# Fitting a minibinder to the ribonuclease VapC

A protein surface that mixes greasy side chains with charged and hydroxyl-bearing ones poses an awkward problem. Covering the nonpolar groups is favorable, but the polar groups beside them lose their water and need new partners. This site on the ribonuclease VapC from Candidatus Uhrbacteria is such a surface.

The target sequence: MTYLLDTDVVIDHLRKRQRLHDEVIATGCGISMLSWGELAYGAQKSSFPETSMAVVDDFLRENGVALVELSREIMRAYAHERARLEKKGEGLDQFDLLIAATALAHSLILVTRNTKHFSRIEGLRLAGE

The starting minibinder, 63 residues long: MNNDEAYKKIVELLDKALKEKGLEEYLEEAYEEAKRSLTGDGPVTEEEVQNAVDEIVEEIESR

Predicted structure:
Amino acid sequence: MTYLLDTDVVIDHLRKRQRLHDEVIATGCGISMLSWGELAYGAQKSSFPETSMAVVDDFLRENGVALVELSREIMRAYAHERARLEKKGEGLDQFDLLIAATALAHSLILVTRNTKHFSRIEGLRLAGE
Amino acid sequence: MNNDEAYKKIVELLDKALKEKGLEEYLEEAYEEAKRSLTGDGPVTEEEVQNAVDEIVEEIESR
């Protein structure tokens, strides 16, 4: 697994706004538990929650997208970056911090449409779409 | 527009397009596929609505 997909990239792919590059899928990719939670939340708010959730699940299964579970290693990275950024007055959304911490802990490249947003995370490798 | 508005508009456009093509027997399947085209909590654009309709009609015509 080389890439971690941010929520916005998955949504854009599923809505056909901008498709994921075949190379990202073929090389190996995953999503964090936080992105899964955001996708599930979107499904619950949709007109057809069960159908919307099935679309997400089918996408993950059909493309071999790994779901990365939370761990103490991820939470340590999260705590470190949260404390560092708060000292600078540069706090980030907690979900974004946990997504970044997942990529840091697993040495993954984060694929996101918000590269400037995530550039504040020390040591995080980024790929834009 | 929200997902409810988008679904209603997609259904309206599907109904018109499939009836004009003599493909009414596929309307139920088309409506179910329209549900799958709406992921997340919106907003949904007019372009996305039309793209969903076009894709569903094209798939049905390919049968």
């Amino acid at each position: 697994m080389t890439y971690l997909l941010d929520t916005d990239v998955v949504i854009d792919h599923l809505r056909k706004r901008q498709r994921l590059h075949d190379e990202v899928i073929a090389t190996g990719c995953g999503i964090s538990m936080l992105s899964w939670g955001e996708l599930a939340y979107g499904a619950q708010k949709s007109s057809f929650p069960e159908t919307s959730m099935a679309v997400v699940d089918d996408f993950l299964r059909e493309n071999g997208v790994a779901l990365v579970e939370l761990s103490r290693e991820i939470m340590r990275a999260y705590a470190h970056e949260r404390a560092r950024l708060e000292k600078k007055g540069e706090g980030l959304d907690q979900f974004d911090l946990l997504i970044a911490a997942t990529a840091l802990a697993h040495s993954l490249i984060l694929v996101t449409r918000n590269t400037k947003h995530f550039s504040r995370i020390e040591g995080l490798r980024l790929a834009g779409e | 527009m929200n997902n409810d508005e988008a679904y209603k508009k997609i259904v309206e456009l599907l109904d018109k397009a499939l009836k004009e093509k003599g493909l009414e027997e596929y309307l139920e399947e088309a409506y179910e596929e329209a549900k799958r085209s709406l992921t997340g909590d919106g907003p949904v654009t007019e372009e996305e609505v039309q793209n969903a309709v076009d894709e569903i009609v094209e798939e049905i015509e390919s049968r």

All structures and binding outcomes here come from computation, and none has been measured. Each mutant is made from, and compared with, the best design so far, called the incumbent. Replacements are always in the binder, and residues of the target are identified as such.

## Lys35Pro/Glu48Asn

Lys35Pro in helix 2 with Glu48Asn in helix 3 is predicted to impair binding. Neither this mutant nor the starting design can be placed reliably on VapC, so contacts cannot explain the difference.

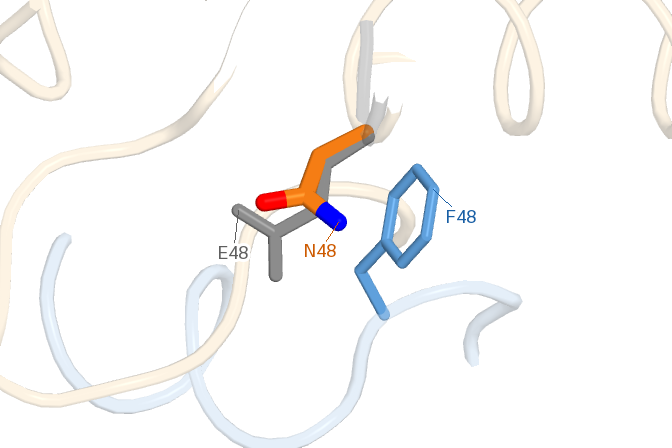
Glu48Asn near target Phe48, with the old binder laid onto the new pose, the old side chain gray, the new one orange and the target blue. In every panel, a dashed line is a polar contact in that particular model; the text counts only contacts that most of the models share.

## Ser37Trp/Thr39Tyr

Ser37Trp in helix 2 with Thr39Tyr in the following loop is predicted to boost binding greatly, and the mutant becomes the incumbent. A defined complex appears, with Trp37 against target Lys16. Tyr39 settles among target Leu14, Arg15, Gly42, Ala43, Ser52 and Val56. Its backbone hydrogen-bonds to target Arg15, and its hydroxyl to the backbone of target Leu39.

Tyrosine plausibly suits this pocket because its ring covers nonpolar surface while its tip satisfies a polar group. The aromatics arrive together, however, so the credit belongs to the pair.

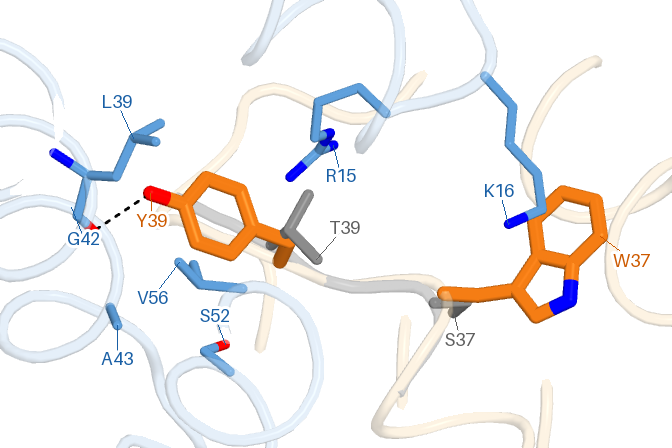
Thr39Tyr and Ser37Trp with target Arg15, Lys16, Leu39, Ala43 and Val56.

## Asn3Glu/Tyr39Phe

The Asn3Glu/Tyr39Phe mutant comes out behind in the prediction. In helix 1, Asn3 only grazes the target, whereas Glu3 meets target Ser46 and hydrogen-bonds to target Ser47. Phe39 occupies the pocket but has no hydroxyl to bond with the target backbone. Binder Asp41 also switches its salt bridge from target Lys45 to target Arg15, so the missing hydroxyl is only one possible cause.

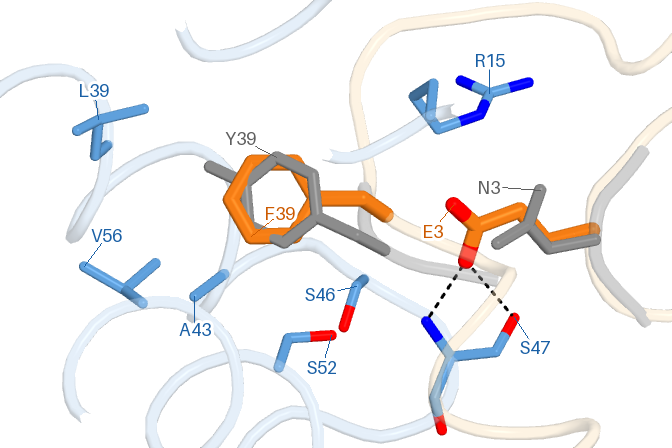
Tyr39Phe and Asn3Glu with target Arg15, Leu39, Ser46 and Ser47.

## Asp4Glu/Arg36Glu

With Asp4Glu/Arg36Glu, the modelled interface deteriorates. In helix 1, the longer Glu4 loses the hydrogen bond that aspartate makes to target Ser47. In helix 2, Glu36 still rests on target Thr51 and Val55, but arginine's salt bridge to target Asp58 is gone, and the neighboring acids may repel.

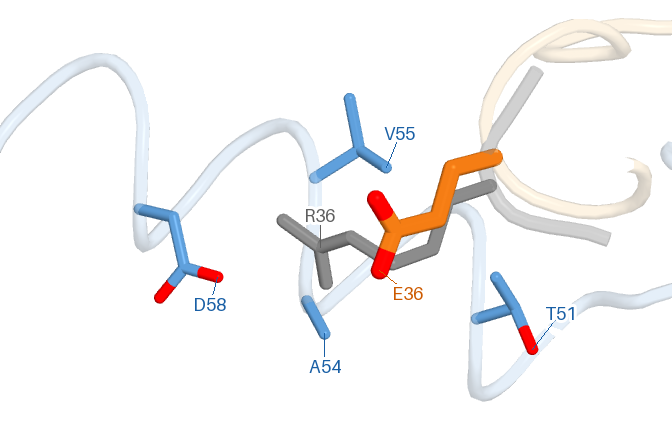
Arg36Glu beside target Thr51, Ala54, Val55 and Asp58.

## Tyr39Leu/Pro43Asp

The loop mutant Tyr39Leu/Pro43Asp underperforms badly in silico. Leucine keeps target Leu14, Arg15 and Ser52 and picks up target Val55, but gives up target Gly42, Ala43 and Val56 along with the hydroxyl's bond. Asp43 retains proline's backbone bond to target Arg17 and adds another to target Arg15. An underfilled pocket is a reasonable explanation.

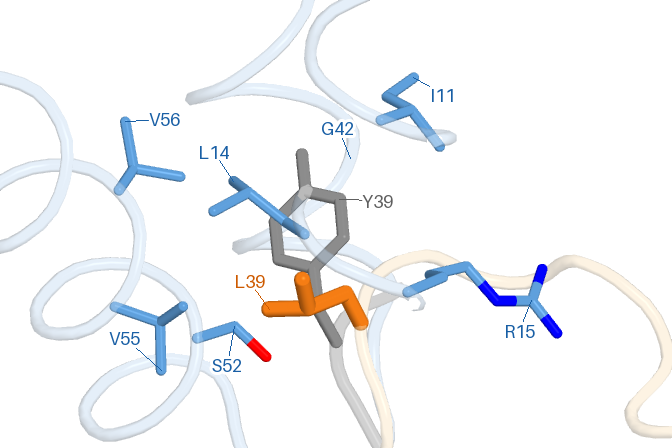
Tyr39Leu among target Leu14, Arg15, Ser52, Val55 and Val56.

## Asn3Gly/Glu5Gln

Asn3Gly/Glu5Gln, early in helix 1, is predicted to improve binding, and both replacements are carried forward. Gly3, like the asparagine before it, only brushes target Ser47, and position 5 has no lasting contact either way. Between them, Asp4 gains a backbone hydrogen bond to target Ser47, which suggests that the benefit comes indirectly from a local adjustment of the chain.

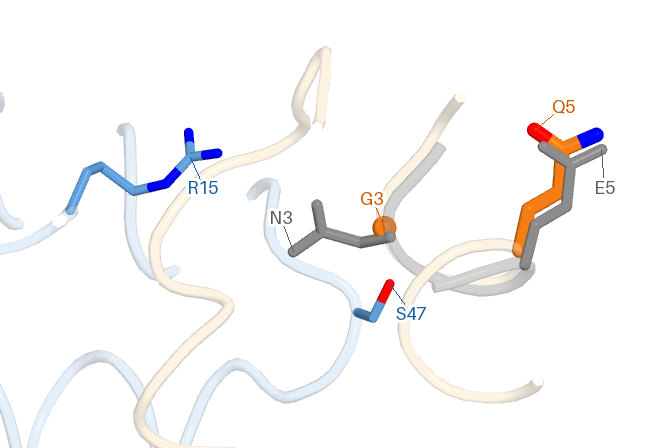
Asn3Gly and Glu5Gln with target Arg15 and Ser47.

## Asp4Phe/Leu38Phe

Introducing Asp4Phe/Leu38Phe sharply diminishes predicted binding, and the binder no longer has a dependable placement. Phenylalanine cannot reproduce the side-chain hydrogen bond from Asp4 to target Ser47. In the loop, Leu38 lightly touches target Ser46, Phe48 and Ser52, where a larger ring may not fit.

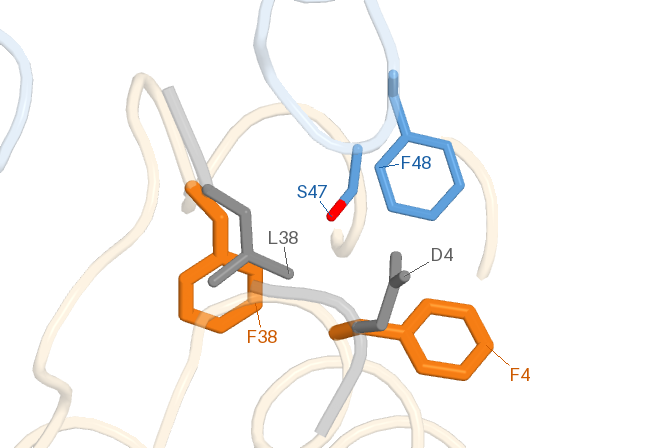
Asp4Phe and Leu38Phe near target Ser47 and Phe48.

## Tyr7Pro/Arg36Met

Tyr7Pro/Arg36Met falls far behind in the prediction, with no trustworthy model of the complex. In the incumbent, Tyr7 of helix 1 leans on target Phe48. Proline removes that aromatic ring and tends to break helices. Methionine might mimic the nonpolar stem of Arg36 over target Thr51 and Val55, but offers no charge to target Asp58.

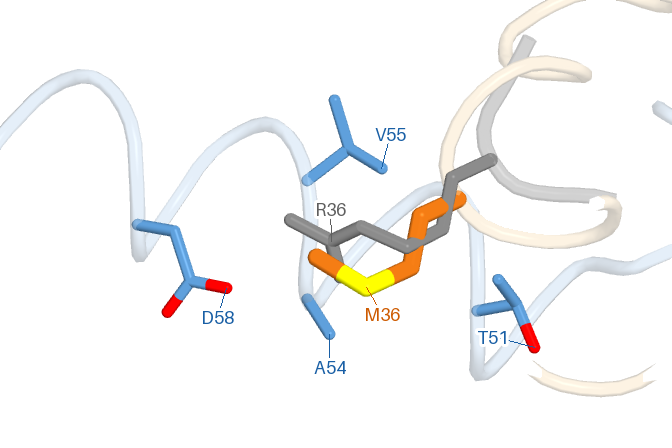
Arg36Met with target Thr51, Ala54, Val55 and Asp58.

## Gly3His/Gly40Thr

The modelled interface deteriorates severely with Gly3His/Gly40Thr. Both new side chains make more contact than the glycines: His3 meets target Ser46 and bonds to the backbone of target Ser47, while Thr40 lies against target Arg15. Yet Tyr39 loses its packing against that arginine, and Pro43 its backbone bond to target Arg17. A side chain at position 40 may push the loop out of place.

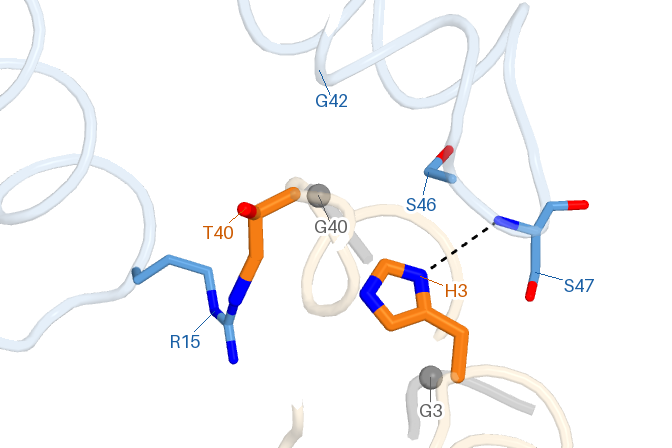
Gly40Thr and Gly3His with target Arg15, Gly42, Ser46 and Ser47.

## Lys35Val/Asp41Gln

Lys35Val/Asp41Gln is predicted to impair binding greatly, leaving the binder's position uncertain. Valine is probably too short to match the reach of Lys35 across target Phe48 and Thr51, and it is less at home in a helix. In the loop, neutral glutamine cannot replace the salt bridge between Asp41 and target Lys45.

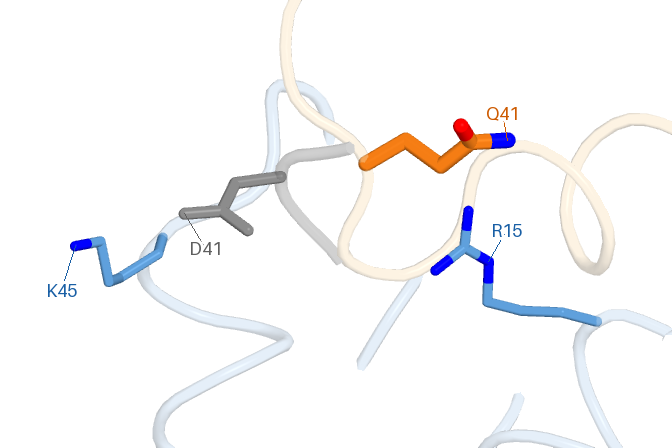
Asp41Gln near target Arg15 and Lys45.

## Lys35Phe/Tyr39Phe

In silico, Lys35Phe/Tyr39Phe underperforms by a wide margin, and no reliable complex emerges. A rigid ring replaces the flexible lysine that lies along target Phe48 and Thr51, and position 39 again lacks its hydroxyl. Either change could be responsible.

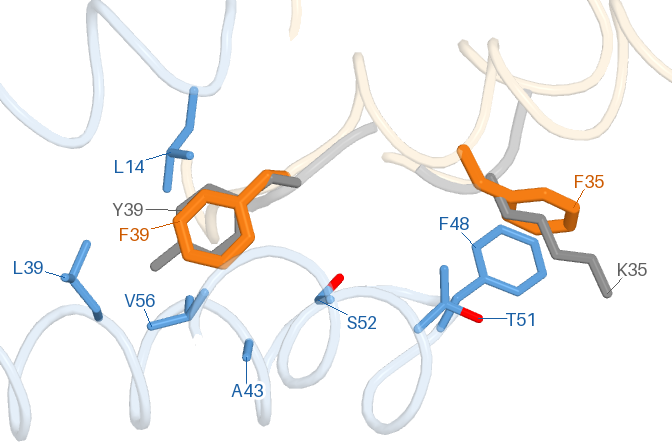
Tyr39Phe and Lys35Phe with target Leu14, Leu39, Phe48, Thr51 and Val56.

## Trp37Phe/Tyr39Pro

Predicted binding diminishes with Trp37Phe/Tyr39Pro. The binder shifts, and position 37 trades target Lys16 for target Arg15. Pro39 keeps the backbone bond to that arginine and touches target Leu14, Val55 and Val56, but lacks tyrosine's reach to target Gly42 and Ala43. Asp4 gains contact with target Ser46, while Lys35 leaves target Phe48 and Arg36 leaves target Thr51. The rearrangement apparently costs more than it returns.

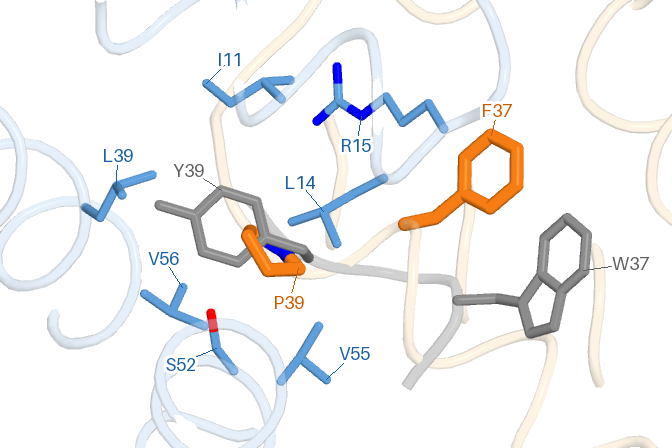
Tyr39Pro and Trp37Phe with target Leu14, Arg15, Val55 and Val56.

## Glu48Ile/Glu55Phe

Glu48Ile/Glu55Phe, in helix 3, comes out ahead in the prediction and takes over as incumbent. Glu48 forms salt bridges with target Arg15 and Arg17, whereas Ile48 rests against target Lys16. Exposed salt bridges often yield little because water competes for the charges, and a lysine's carbon chain offers useful nonpolar surface. That may explain the gain, although position 55 could contribute despite having no steady contact before or after.

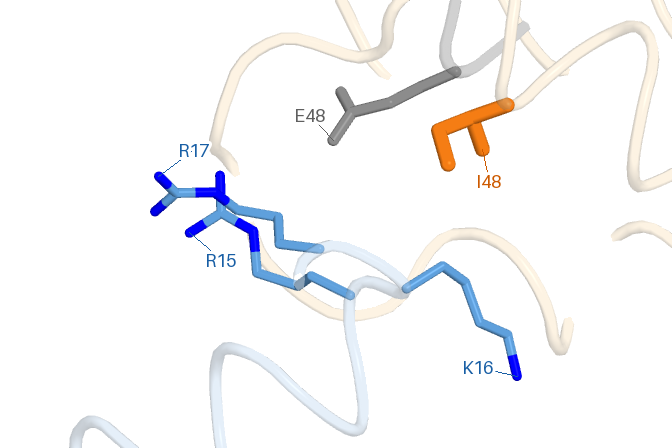
Glu48Ile beside target Arg15, Lys16 and Arg17.

## Asn2Thr/Ile48Tyr

With Asn2Thr/Ile48Tyr, the modelled interface improves, and both replacements are kept. Position 2, near the amino terminus, makes no persistent contact with either side chain. Tyr48 lies against target Lys16 as isoleucine does. Its broad ring may cover the lysine better, but the contacts alone do not account for the gain.

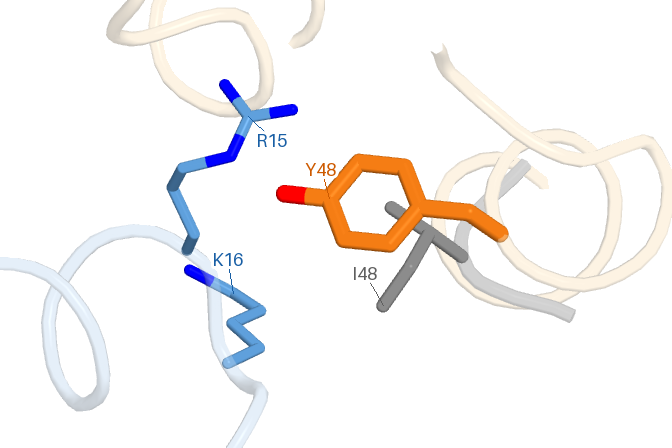
Ile48Tyr with target Arg15 and Lys16.

## Tyr39Phe/Tyr48Gln

Tyr39Phe/Tyr48Gln comes out far behind in the prediction. Phe39 touches target Leu39 without hydrogen-bonding to it, and Gln48 gives up target Lys16 for glancing contact with target Arg15 and Arg17. Gly40 also loses a backbone bond to target Ser46. The repeated setbacks with Phe39 point to a role for the hydroxyl, though another replacement accompanies it each time.

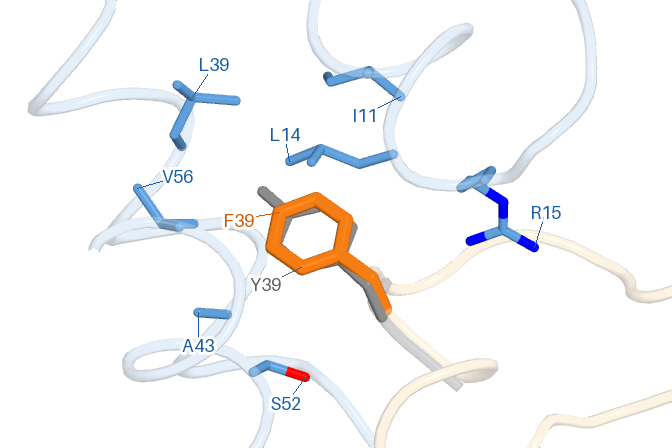
Tyr39Phe among target Leu14, Arg15, Leu39, Ala43, Ser52 and Val56.

## Tyr7Ile/Leu38Lys

The Tyr7Ile/Leu38Lys mutant is predicted to diminish binding drastically and cannot be positioned with confidence. In the incumbent, Tyr7 and Leu38 both press against target Phe48. Shortening one and putting a charge on the other probably spoils the nonpolar cover for that ring.

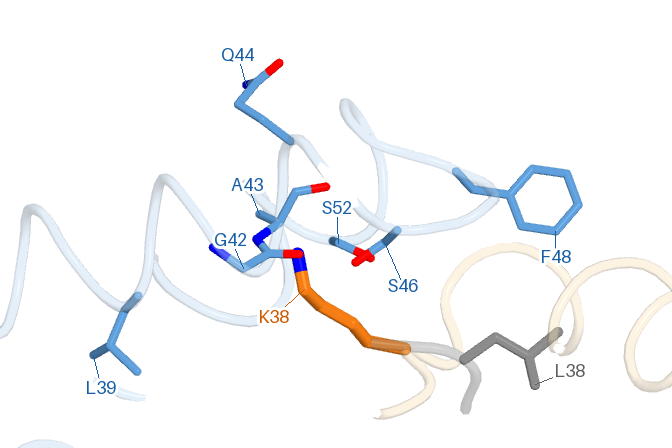
Leu38Lys, with the mutant laid onto the earlier design's pose, near target Ala43, Ser46, Phe48 and Ser52.

## Tyr7Met/Arg36Asn

Tyr7Met/Arg36Asn heavily underperforms the incumbent in silico, and its binding mode is unresolved. Methionine is nonpolar but offers target Phe48 no aromatic face. Asparagine is short and neutral, so it is unlikely to span target Thr51 and Val55 and cannot form arginine's salt bridge with target Asp58.

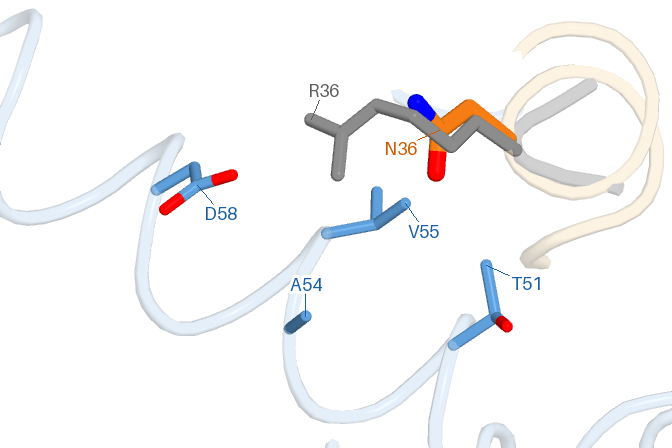
Arg36Asn, with the mutant superimposed on the earlier design's pose, beside target Thr51, Val55 and Asp58.

## Asp41Phe/Tyr48Arg

Predicted binding is severely impaired by Asp41Phe/Tyr48Arg, and no convincing placement remains. Phe41 removes the acid that pairs with target Lys45, while Arg48 puts a positive charge where tyrosine meets target Lys16. Both make the binder more positive, which is likely unfavorable opposite these basic residues.

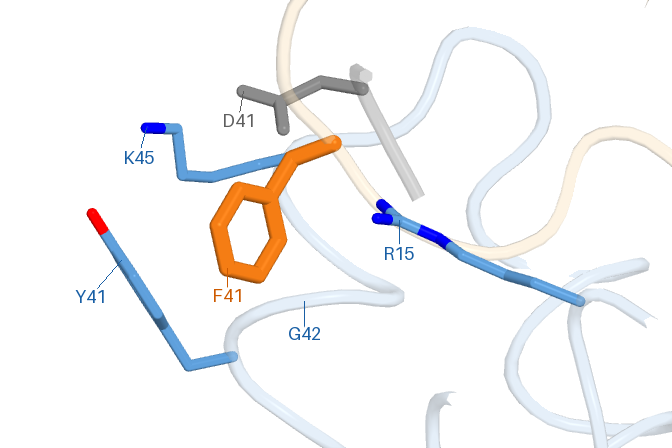
Asp41Phe with target Arg15, Tyr41, Gly42 and Lys45.

## Asp4His/Gly40Gln

With Asp4His/Gly40Gln, the modelled interface deteriorates greatly. His4 keeps the backbone bond to target Ser47, but its side chain merely rests on the serine where aspartate's forms a hydrogen bond. Gln40 loses glycine's backbone bond to target Ser46 and only skims the surface. As with threonine, the loop may accommodate a side chain poorly here.

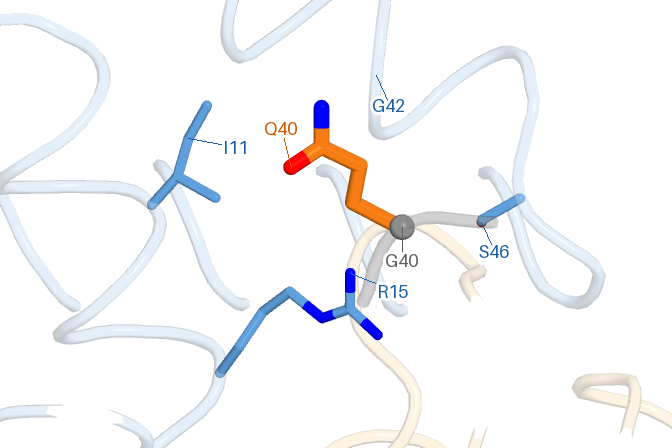
Gly40Gln near target Ile11, Arg15, Gly42 and Ser46.

## The resulting design

The best design overall is the incumbent established by Asn2Thr/Ile48Tyr: MTGDQAYKKIVELLDKALKEKGLEEYLEEAYEEAKRWLYGDGPVTEEYVQNAVDFIVEEIESR

Relative to the start, it carries Asn2Thr/Asn3Gly/Glu5Gln/Ser37Trp/Thr39Tyr/Glu48Tyr/Glu55Phe. It comes out far ahead of that design in the prediction, and its interface is modelled with confidence.

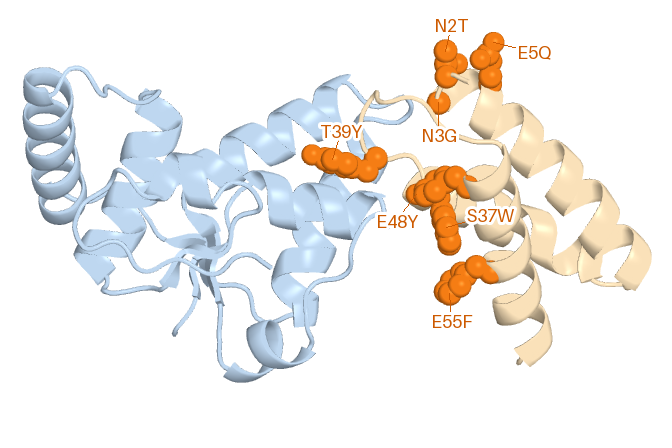
The whole final complex, with the target pale blue, the binder pale orange and the side chains that differ from the start as orange spheres.

## What VapC wants from a binder

Because the replacements come in pairs, preferences at single positions are inferences. The predictions favor an interface centered on the loop after helix 2, where Tyr39 fills the pocket lined by target Leu14, Gly42, Ala43, Ser52 and Val56 and hydrogen-bonds to the backbone of target Leu39. The loop's own backbone also takes part, with binder Gly40 bonding to target Ser46, and binder Gly42 and Pro43 to target Arg15.

Around this center, they favor Tyr7, Leu38 and the long chain of Lys35 against target Phe48, and the aromatic Trp37 and Tyr48 against target Lys16. The preferred polar partners are Asp4 for target Ser47, Arg36 for target Asp58 and Asp41 for target Lys45. Charge pairing is not favored everywhere, since the design advances in silico when Glu48 and its salt bridges are given up.

The predictions argue against removing the ring or hydroxyl at binder position 39, adding a side chain at 40, replacing the charged residues at 4, 36 and 41, or disturbing the side chains that surround target Phe48.